User: An arginine on one helix of my target, a winged helix-turn-helix transcriptional regulator from Acidobacteriota, meets a tryptophan and two aspartates of an antibody Fv. What surrounds it?

Target: MPTEMTTLADSETMIPPDAGENVYDDGHLRVEHDNYYVSLDGRTLKLPRKEFLILSRLARNPDRIVPAEDIWLHAWGSRAPFNAESLHVHIYRLRQRLGPAGLRIETMINVGYRLMAPARGGNAASGHEG

Starting Fv: VH: QVQLVQSGAEVKKPGASVKVSCKASGYTFTNYIMHWVRQAPGQGLEWMGWIFPGDGDTNYAQKVQGRVTMTADTSTSTAYMDLRSLRSDDTAVYYCARAHRDIPMLVWGQGTTVTVSS VL: DIVMTQTPLSLSVTPGQPASISCKSSQSLLVSYNGNSLYWYLQKPGQPPQLLIYEASKRASGVPDRFSGSGSGTDFTLKISRVEAEDVGIYYCMQDVGEPNTFGQGTKVEIK

Predicted structure:
């Protein structure tokens, strides 16, 4: 995994401070990856370490499928054999602890999981459906 | 075949404690959540909480928070529910129920009757 | 807490006739990863509850096809197309969207 795009974007224009690069924040759920910190609507949420690591991995690639084995490797490490049943239980517990945001963790059957960012004020408020 | 076999009936006085066991067989005990549910005489079903035997994590219903402890012994594949400071309205049949994937309570134990009377 | 309301609370049914039980939840049970997180259980006399229907409409293994579940969101129905003597007991709906998991009050089905 040697090719990283981080320096390309940052080096071509003005280089502002990298505030928020280690943070996912969608206005309701905030994850500070390096601080092991989660808040939900401004309230700190304590998660067990494995559940935090699962959420952190999903939140680094919102709206994109993360394979189950990749989630497992991130949360359990390379020495723990992949266990899909145990991962499913931890996803269940994570969903329960995240309340409404937990409804946005989708199962991609036989592939993995995906955290969906909240809708950006969809057309439901305008009264027409597209 | 998955089986959950619970301990026998108990008669207790108010203020005492009770510890109900649920011995699991036929599956990998540490891979699935175990729920506890009770049913007072002539009443419906009331969720009490769950334990995940894989790491010992628990979550308790608010009504029994502070009086209940759920544990699991992975060497004997046995889950326990310990309810303290018993009151007469704790008289019920207590069930363990195992989750499987998206079904929270698929397999149930046979139930343990706990009677709390003065 | 999500309140689950069953109607009727009691049914007396001639064998071979249909039965229908309503379950209404105080908030939507529709979730993107499971569909409707609504479950039906039968508790026969002297027995623990047993699963009949999961995800509102799917029959559990070994459950006869005379049992069917339907509904979405907040309104759900369990139907028994032809009630048999072995169907006697108390039927409960249950939700798994939020904790505490909550059950309906139960519907007692008897043969007359």

Reply: That is target Arg93, numbering sequentially along each chain rather than by an antibody scheme. Nearby, the heavy-chain loops cover target Glu85, His88, Val89 and Tyr92, while the light-chain loops reach Tyr92, Gln96 and Leu103. All structures and binding effects discussed here are computed, not measured.

User: The first step is light-chain Tyr33His, where the tyrosine grazes target Thr107. Is it likely to hurt the interaction?

Reply: Yes, it is predicted to hurt. No reliable pose emerges, and that faint contact hardly explains the loss, though histidine may cover the surface less well. The starting design stays.

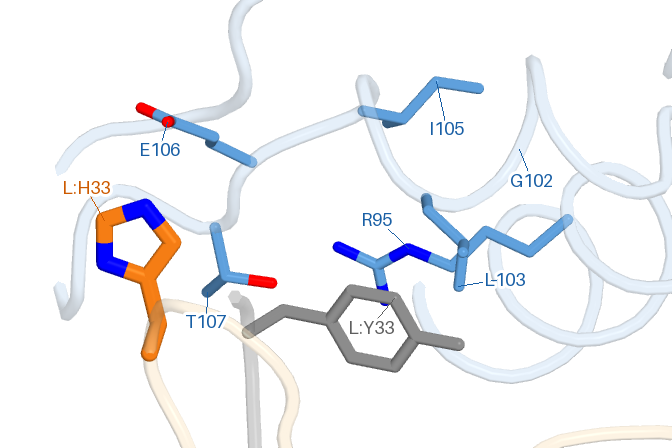
Light-chain Tyr33His is overlaid on the earlier pose near target Arg95, Leu103 and Thr107, with the old side chain gray, the new one orange and target residues blue. These views use one predicted model apiece and draw its polar contacts as dashes; some don't hold up in repeat predictions, and the text doesn't count them.

User: Heavy-chain Asp55 forms a salt bridge with target Arg93, light-chain Asp96 hydrogen-bonds to and rests against target Tyr92, and light-chain Val97 brushes target Gln96. Can heavy-chain Asp55Ser with light-chain Asp96Thr/Val97Ile be regarded as beneficial?

Reply: No, the prediction is strongly detrimental, and the Fv cannot be placed with confidence. Losing two polar anchors is a plausible cause, but the substitutions cannot be judged separately.

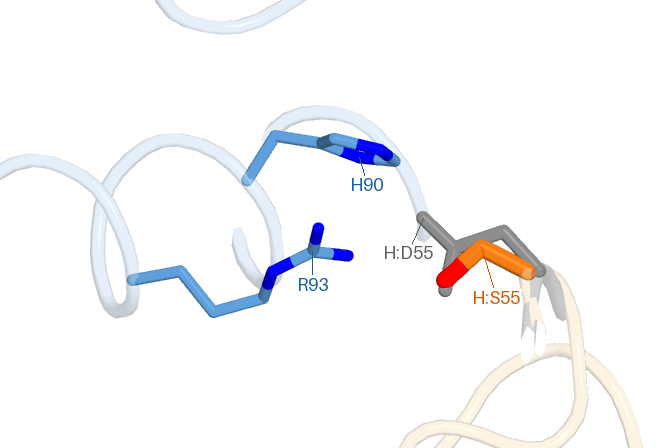
Heavy-chain Asp55Ser is overlaid on the earlier pose beside target His90 and Arg93.

User: How would you describe the impact of heavy-chain Asp55Tyr/Asp102Ser? These aspartates supply that Arg93 salt bridge and a hydrogen bond to target His88, respectively.

Reply: Very negative, according to the prediction, with no trustworthy pose. Tyrosine cannot replace the charge and serine may not reach the histidine, so either could be responsible.

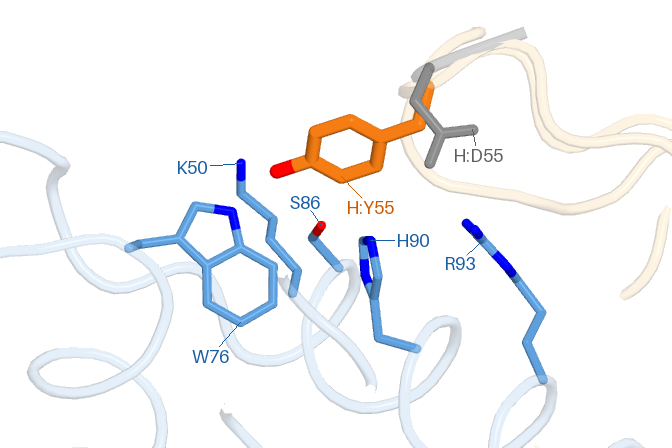
Heavy-chain Asp55Tyr is shown on the earlier pose near target Ser86, His90 and Arg93.

User: Heavy-chain Trp50 lies against target Arg93. Does heavy-chain Trp50Gln/Asp102Ser with light-chain Val97Asp, which also alters those His88 and Gln96 contacts, do anything to binding at all?

Reply: Yes, it greatly weakens predicted binding, leaving the pose uncertain. An aromatic face suits arginine's flat guanidinium group, so removing tryptophan may contribute. The start remains the best design so far.

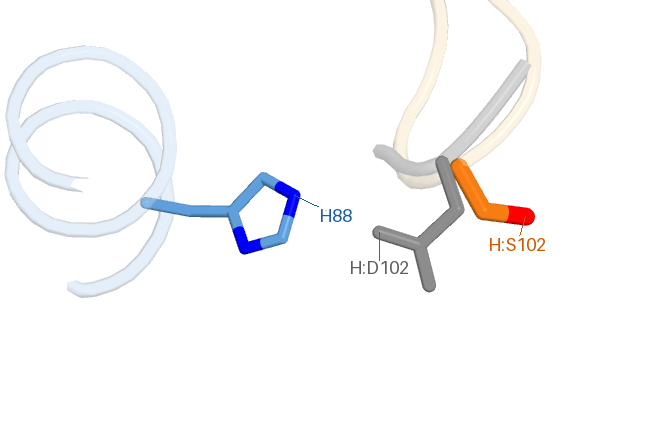
Heavy-chain Asp102Ser is superimposed on the earlier pose beside target His88.

User: Heavy-chain Ile33 sits against target Val89 and Tyr92. Is Ile33Leu likely to hurt?

Reply: No, it is actually predicted to help, and it carries forward. Leucine touches the same two residues, while light-chain Ser32 gains contact with target Glu106. Moving the side chain's branch outward probably lets the Fv settle better on this hydrophobic patch.

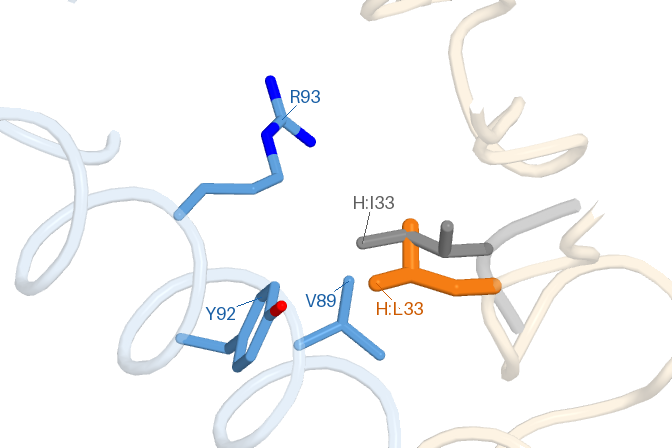
Heavy-chain Ile33Leu appears with target Val89, Tyr92 and Arg93.

User: In that design, heavy-chain Arg101 skims target His88, heavy-chain Asp102 hydrogen-bonds to it, and light-chain Asn101 grazes target Tyr92. Is heavy-chain Arg101Lys/Asp102Asn with light-chain Asn101Gln beneficial?

Reply: No, it is computed to be inconsequential and is not kept. The lysine makes a backbone hydrogen bond with His88 and the glutamine bonds to Tyr92, but the new asparagine only brushes His88. Gains and losses may cancel.

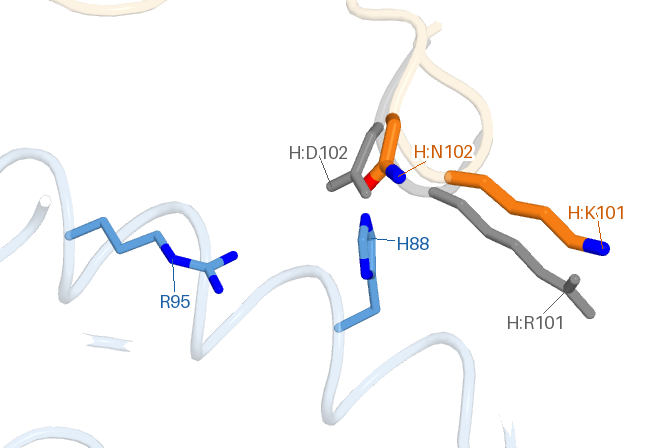
Heavy-chain Arg101Lys/Asp102Asn appears with target His88 and Arg95.

User: Heavy-chain Asn31 hydrogen-bonds to target Asn83 and touches Glu85, while light-chain Tyr33 now lies against target Arg95, Leu103, Glu106 and Thr107. What is the impact of heavy-chain Asn31Arg with light-chain Tyr33Asp?

Reply: Strongly negative in the prediction, with no dependable pose. Aspartate would replace a broad ring with a negative charge near Glu106, and arginine may be too long to keep the Asn83 bond. Neither effect is isolated.

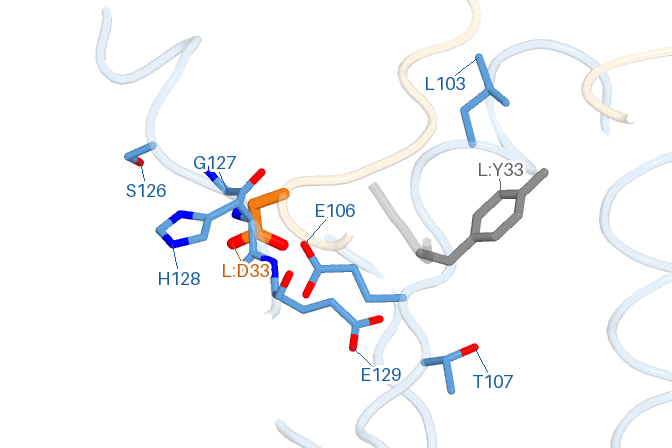
Light-chain Tyr33Asp is overlaid on the earlier pose near target Leu103, Glu106 and Thr107.

User: Light-chain Glu99 rests on target Gln96. Does Glu99Leu do anything to binding?

Reply: Yes, it greatly strengthens predicted binding and joins the best design so far. Leucine keeps that packing and adds a backbone hydrogen bond with Gln96. A nonpolar side chain probably avoids the cost of partly burying a charge and helps the loop sit closer.

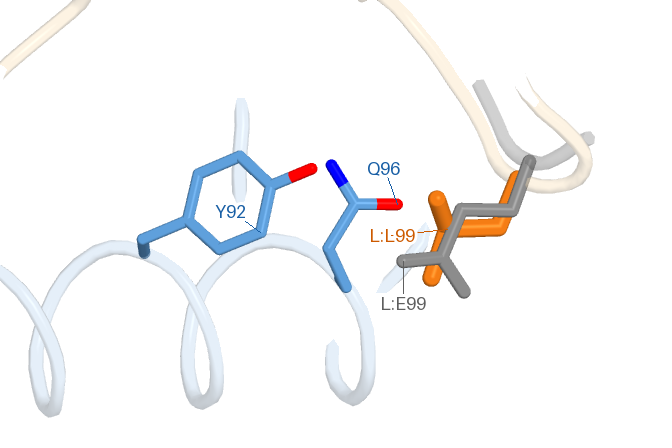
Light-chain Glu99Leu appears beside target Tyr92 and Gln96.

User: Light-chain Val31 contacts target Leu103. Is Val31Arg likely to hurt the interaction?

Reply: No, the modelled interaction stays about the same, so valine remains. Arginine only grazes Leu103, but light-chain Tyr33 gains a hydrogen bond to target Arg95, which may compensate.

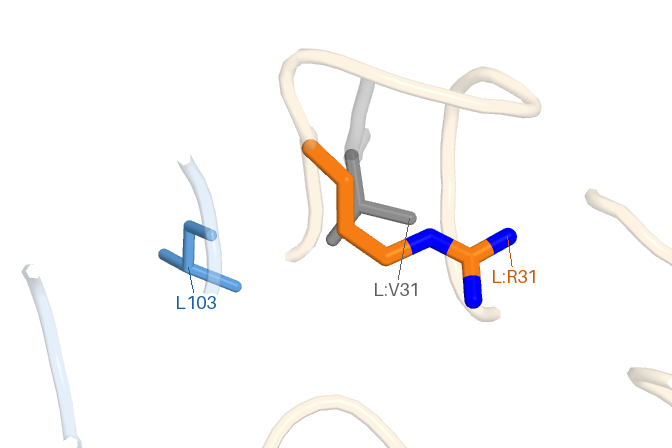
Light-chain Val31Arg is shown with target Leu103.

User: Can light-chain Tyr33Leu be regarded as beneficial? The ring currently leans on target Arg95 and Leu103.

Reply: No, it is predicted to be detrimental. Leucine makes no lasting target contact, suggesting that hydrophobicity without tyrosine's reach is insufficient here.

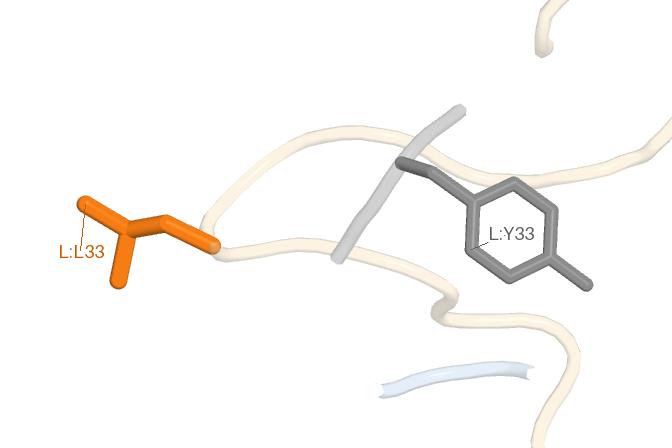
Light-chain Tyr33Leu is shown with the old binder overlaid on the new pose and no target residue close enough to draw.

User: Heavy-chain His100 has no consistent contact with the target. How would you describe the impact of His100Tyr?

Reply: Negligible, by the prediction, and it is set aside. Light-chain Tyr33 picks up target Thr107, but the new tyrosine finds no steady partner, which probably explains the indifference.

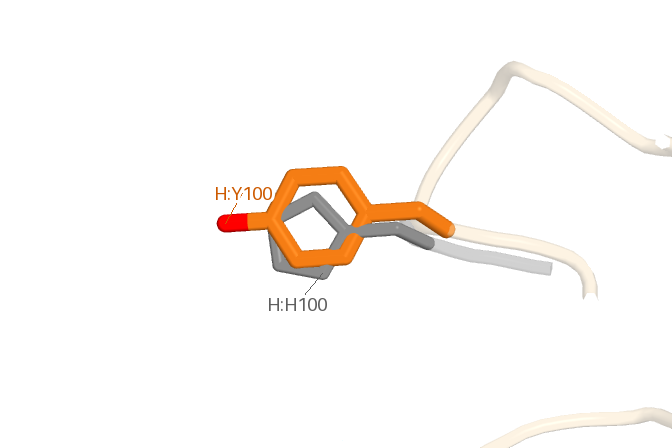
Heavy-chain His100Tyr appears with no target residue near enough to draw.

User: Heavy-chain Leu33 meets target Val89 and Tyr92, and light-chain Tyr33 meets target Arg95 and Leu103. Does heavy-chain Leu33Phe with light-chain Tyr33Phe change binding at all?

Reply: Yes, predicted binding weakens sharply, and no convincing pose remains. The heavy-chain ring may crowd a space that fits leucine, while the light-chain ring loses a hydroxyl capable of hydrogen bonding. This step cannot distinguish the two.

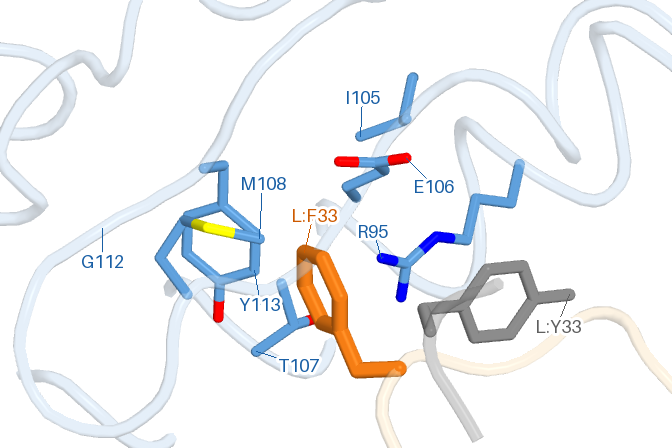
Light-chain Tyr33Phe is placed on the earlier pose near target Arg95, Glu106 and Thr107.

User: Heavy-chain Asp55 pairs with target Arg93, while heavy-chain Arg101 now has a salt bridge to target Glu85 and a backbone hydrogen bond with His88. Is Asp55Gln/Arg101Tyr likely to hurt?

Reply: Yes, it is expected to hurt badly. The new contacts are uncertain, but removing two complementary charges together is a likely reason.

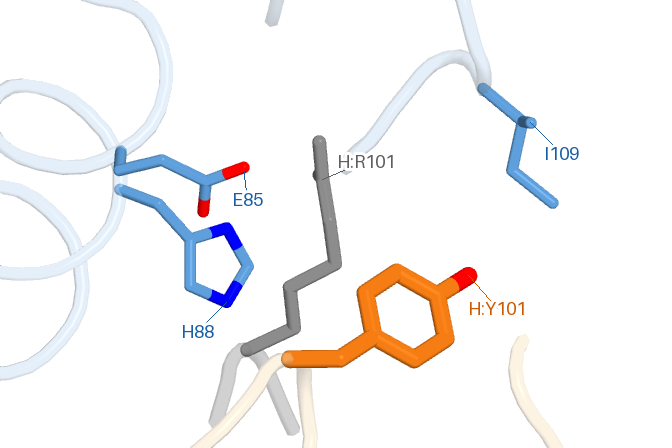
Heavy-chain Arg101Tyr is overlaid on the earlier pose near target Glu85, His88 and Ile109.

User: Is heavy-chain His100Tyr with light-chain Val97Leu/Gly98Thr beneficial? The histidine has no steady partner, and both light-chain residues only brush target Gln96.

Reply: Yes, it is predicted to be beneficial, and all three carry forward. The leucine makes a backbone hydrogen bond with Gln96, the threonine skims it, and the tyrosine grazes target Glu85. Light-chain Ser32 switches its hydrogen bond from the target's Leu103 backbone to Glu106, light-chain Tyr33 gains target Thr107, and light-chain Val31 loses its packing against Leu103. Since His100Tyr alone is neutral, the light-chain pair probably matters, perhaps by reseating the loops.

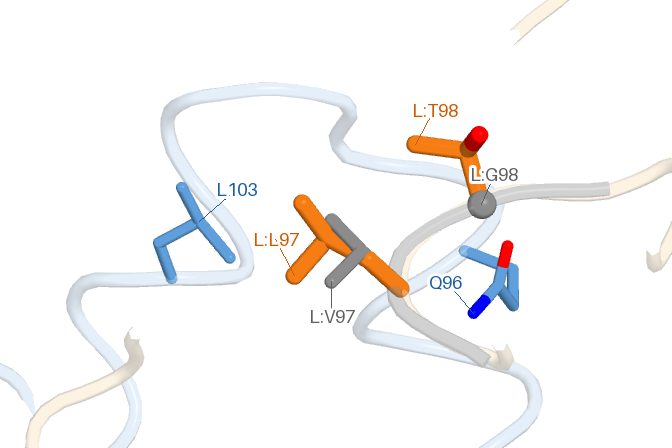
Light-chain Val97Leu/Gly98Thr appears with target Gln96 and Leu103.

User: Heavy-chain Asp57 lies against target Arg93 and forms salt bridges with it and Arg97, but sits near target Glu51. Light-chain Val31 now grazes target Leu103. What is the impact of heavy-chain Asp57Tyr with light-chain Val31Arg?

Reply: Positive in the prediction, so both are kept. Tyrosine rests on target Pro48 and Arg93 and hydrogen-bonds to Arg97. The new arginine only skims Leu103, which light-chain Leu97 now contacts. Added packing and relief of repulsion from Glu51 may outweigh the lost salt bridges. Val31Arg alone is neutral in an earlier design, which points toward the tyrosine without proving it.

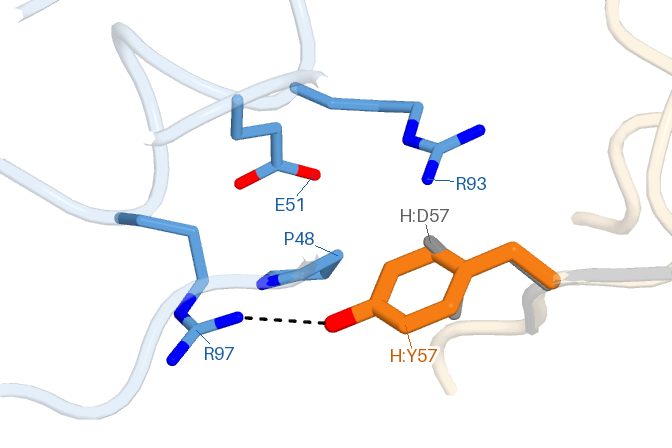
Heavy-chain Asp57Tyr appears among target Pro48, Glu51, Arg93 and Arg97.

User: Heavy-chain Tyr57 has those contacts, heavy-chain Arg101 lies against and pairs with target Glu85, and light-chain Leu99 holds target Gln96. Does heavy-chain Tyr57Asp/Arg101Gly with light-chain Leu99Glu do anything to binding?

Reply: Yes, it greatly weakens predicted binding and is dropped. Aspartate regains its salt bridges but again sits near target Glu51, and glycine gives up Glu85, making only a backbone hydrogen bond with target His88. Glutamate still touches Gln96 but bonds to target Tyr92, which light-chain Asp96 loses. Undoing the favorable Glu99Leu probably contributes, though the shares are unresolved.

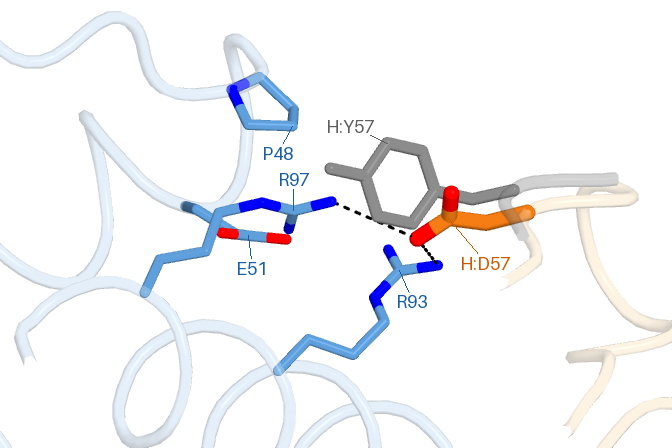
Heavy-chain Tyr57Asp is shown with target Pro48, Glu51, Arg93 and Arg97.

User: Which design is best overall?

Reply: The one carrying heavy-chain Ile33Leu/Asp57Tyr/His100Tyr and light-chain Val31Arg/Val97Leu/Gly98Thr/Glu99Leu. It is predicted to bind far better than the start, with a confidently modelled interface.

Its sequence: VH: QVQLVQSGAEVKKPGASVKVSCKASGYTFTNYLMHWVRQAPGQGLEWMGWIFPGDGYTNYAQKVQGRVTMTADTSTSTAYMDLRSLRSDDTAVYYCARAYRDIPMLVWGQGTTVTVSS VL: DIVMTQTPLSLSVTPGQPASISCKSSQSLLRSYNGNSLYWYLQKPGQPPQLLIYEASKRASGVPDRFSGSGSGTDFTLKISRVEAEDVGIYYCMQDLTLPNTFGQGTKVEIK

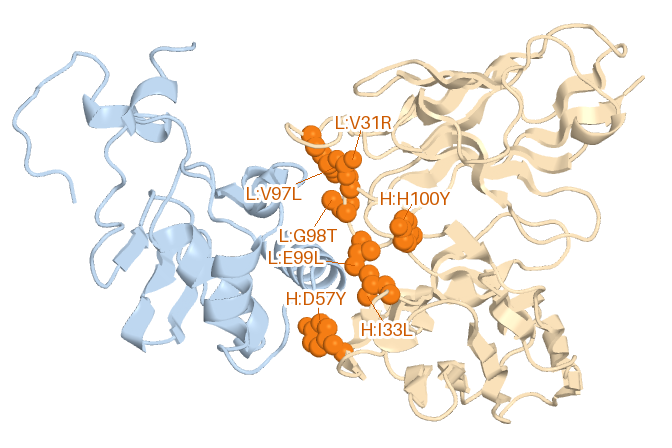
The whole final complex shows the target in pale blue, the binder in pale orange and side chains that differ from the start as orange spheres.

User: What does this target want from a binder?

Reply: Around target Arg93, the predictions favor aromatic packing plus one negative charge, from heavy-chain Trp50, Tyr57 and Asp55. They favor heavy-chain Leu33 against target Val89 and Tyr92, and light-chain Leu99 against target Gln96, where light-chain Leu97 adds a backbone hydrogen bond. Light-chain Tyr33 supplies a ring long enough to reach target Arg95, Leu103 and Glu106.

The favored design also keeps polar partners: heavy-chain Arg101 for target Glu85, heavy-chain Asp102 for target His88 and light-chain Asp96 for target Tyr92. Evidence for these, as for the Arg93 cluster, comes only from combined substitutions, and one conservative set including heavy-chain Arg101Lys/Asp102Asn is tolerated.

The predictions argue against glutamate at light-chain 99 and smaller side chains at light-chain 33. Less certainly, they disfavor a bulky ring at heavy-chain 33, losing the charge at heavy-chain 55, and an acid at heavy-chain 57, close to target Glu51.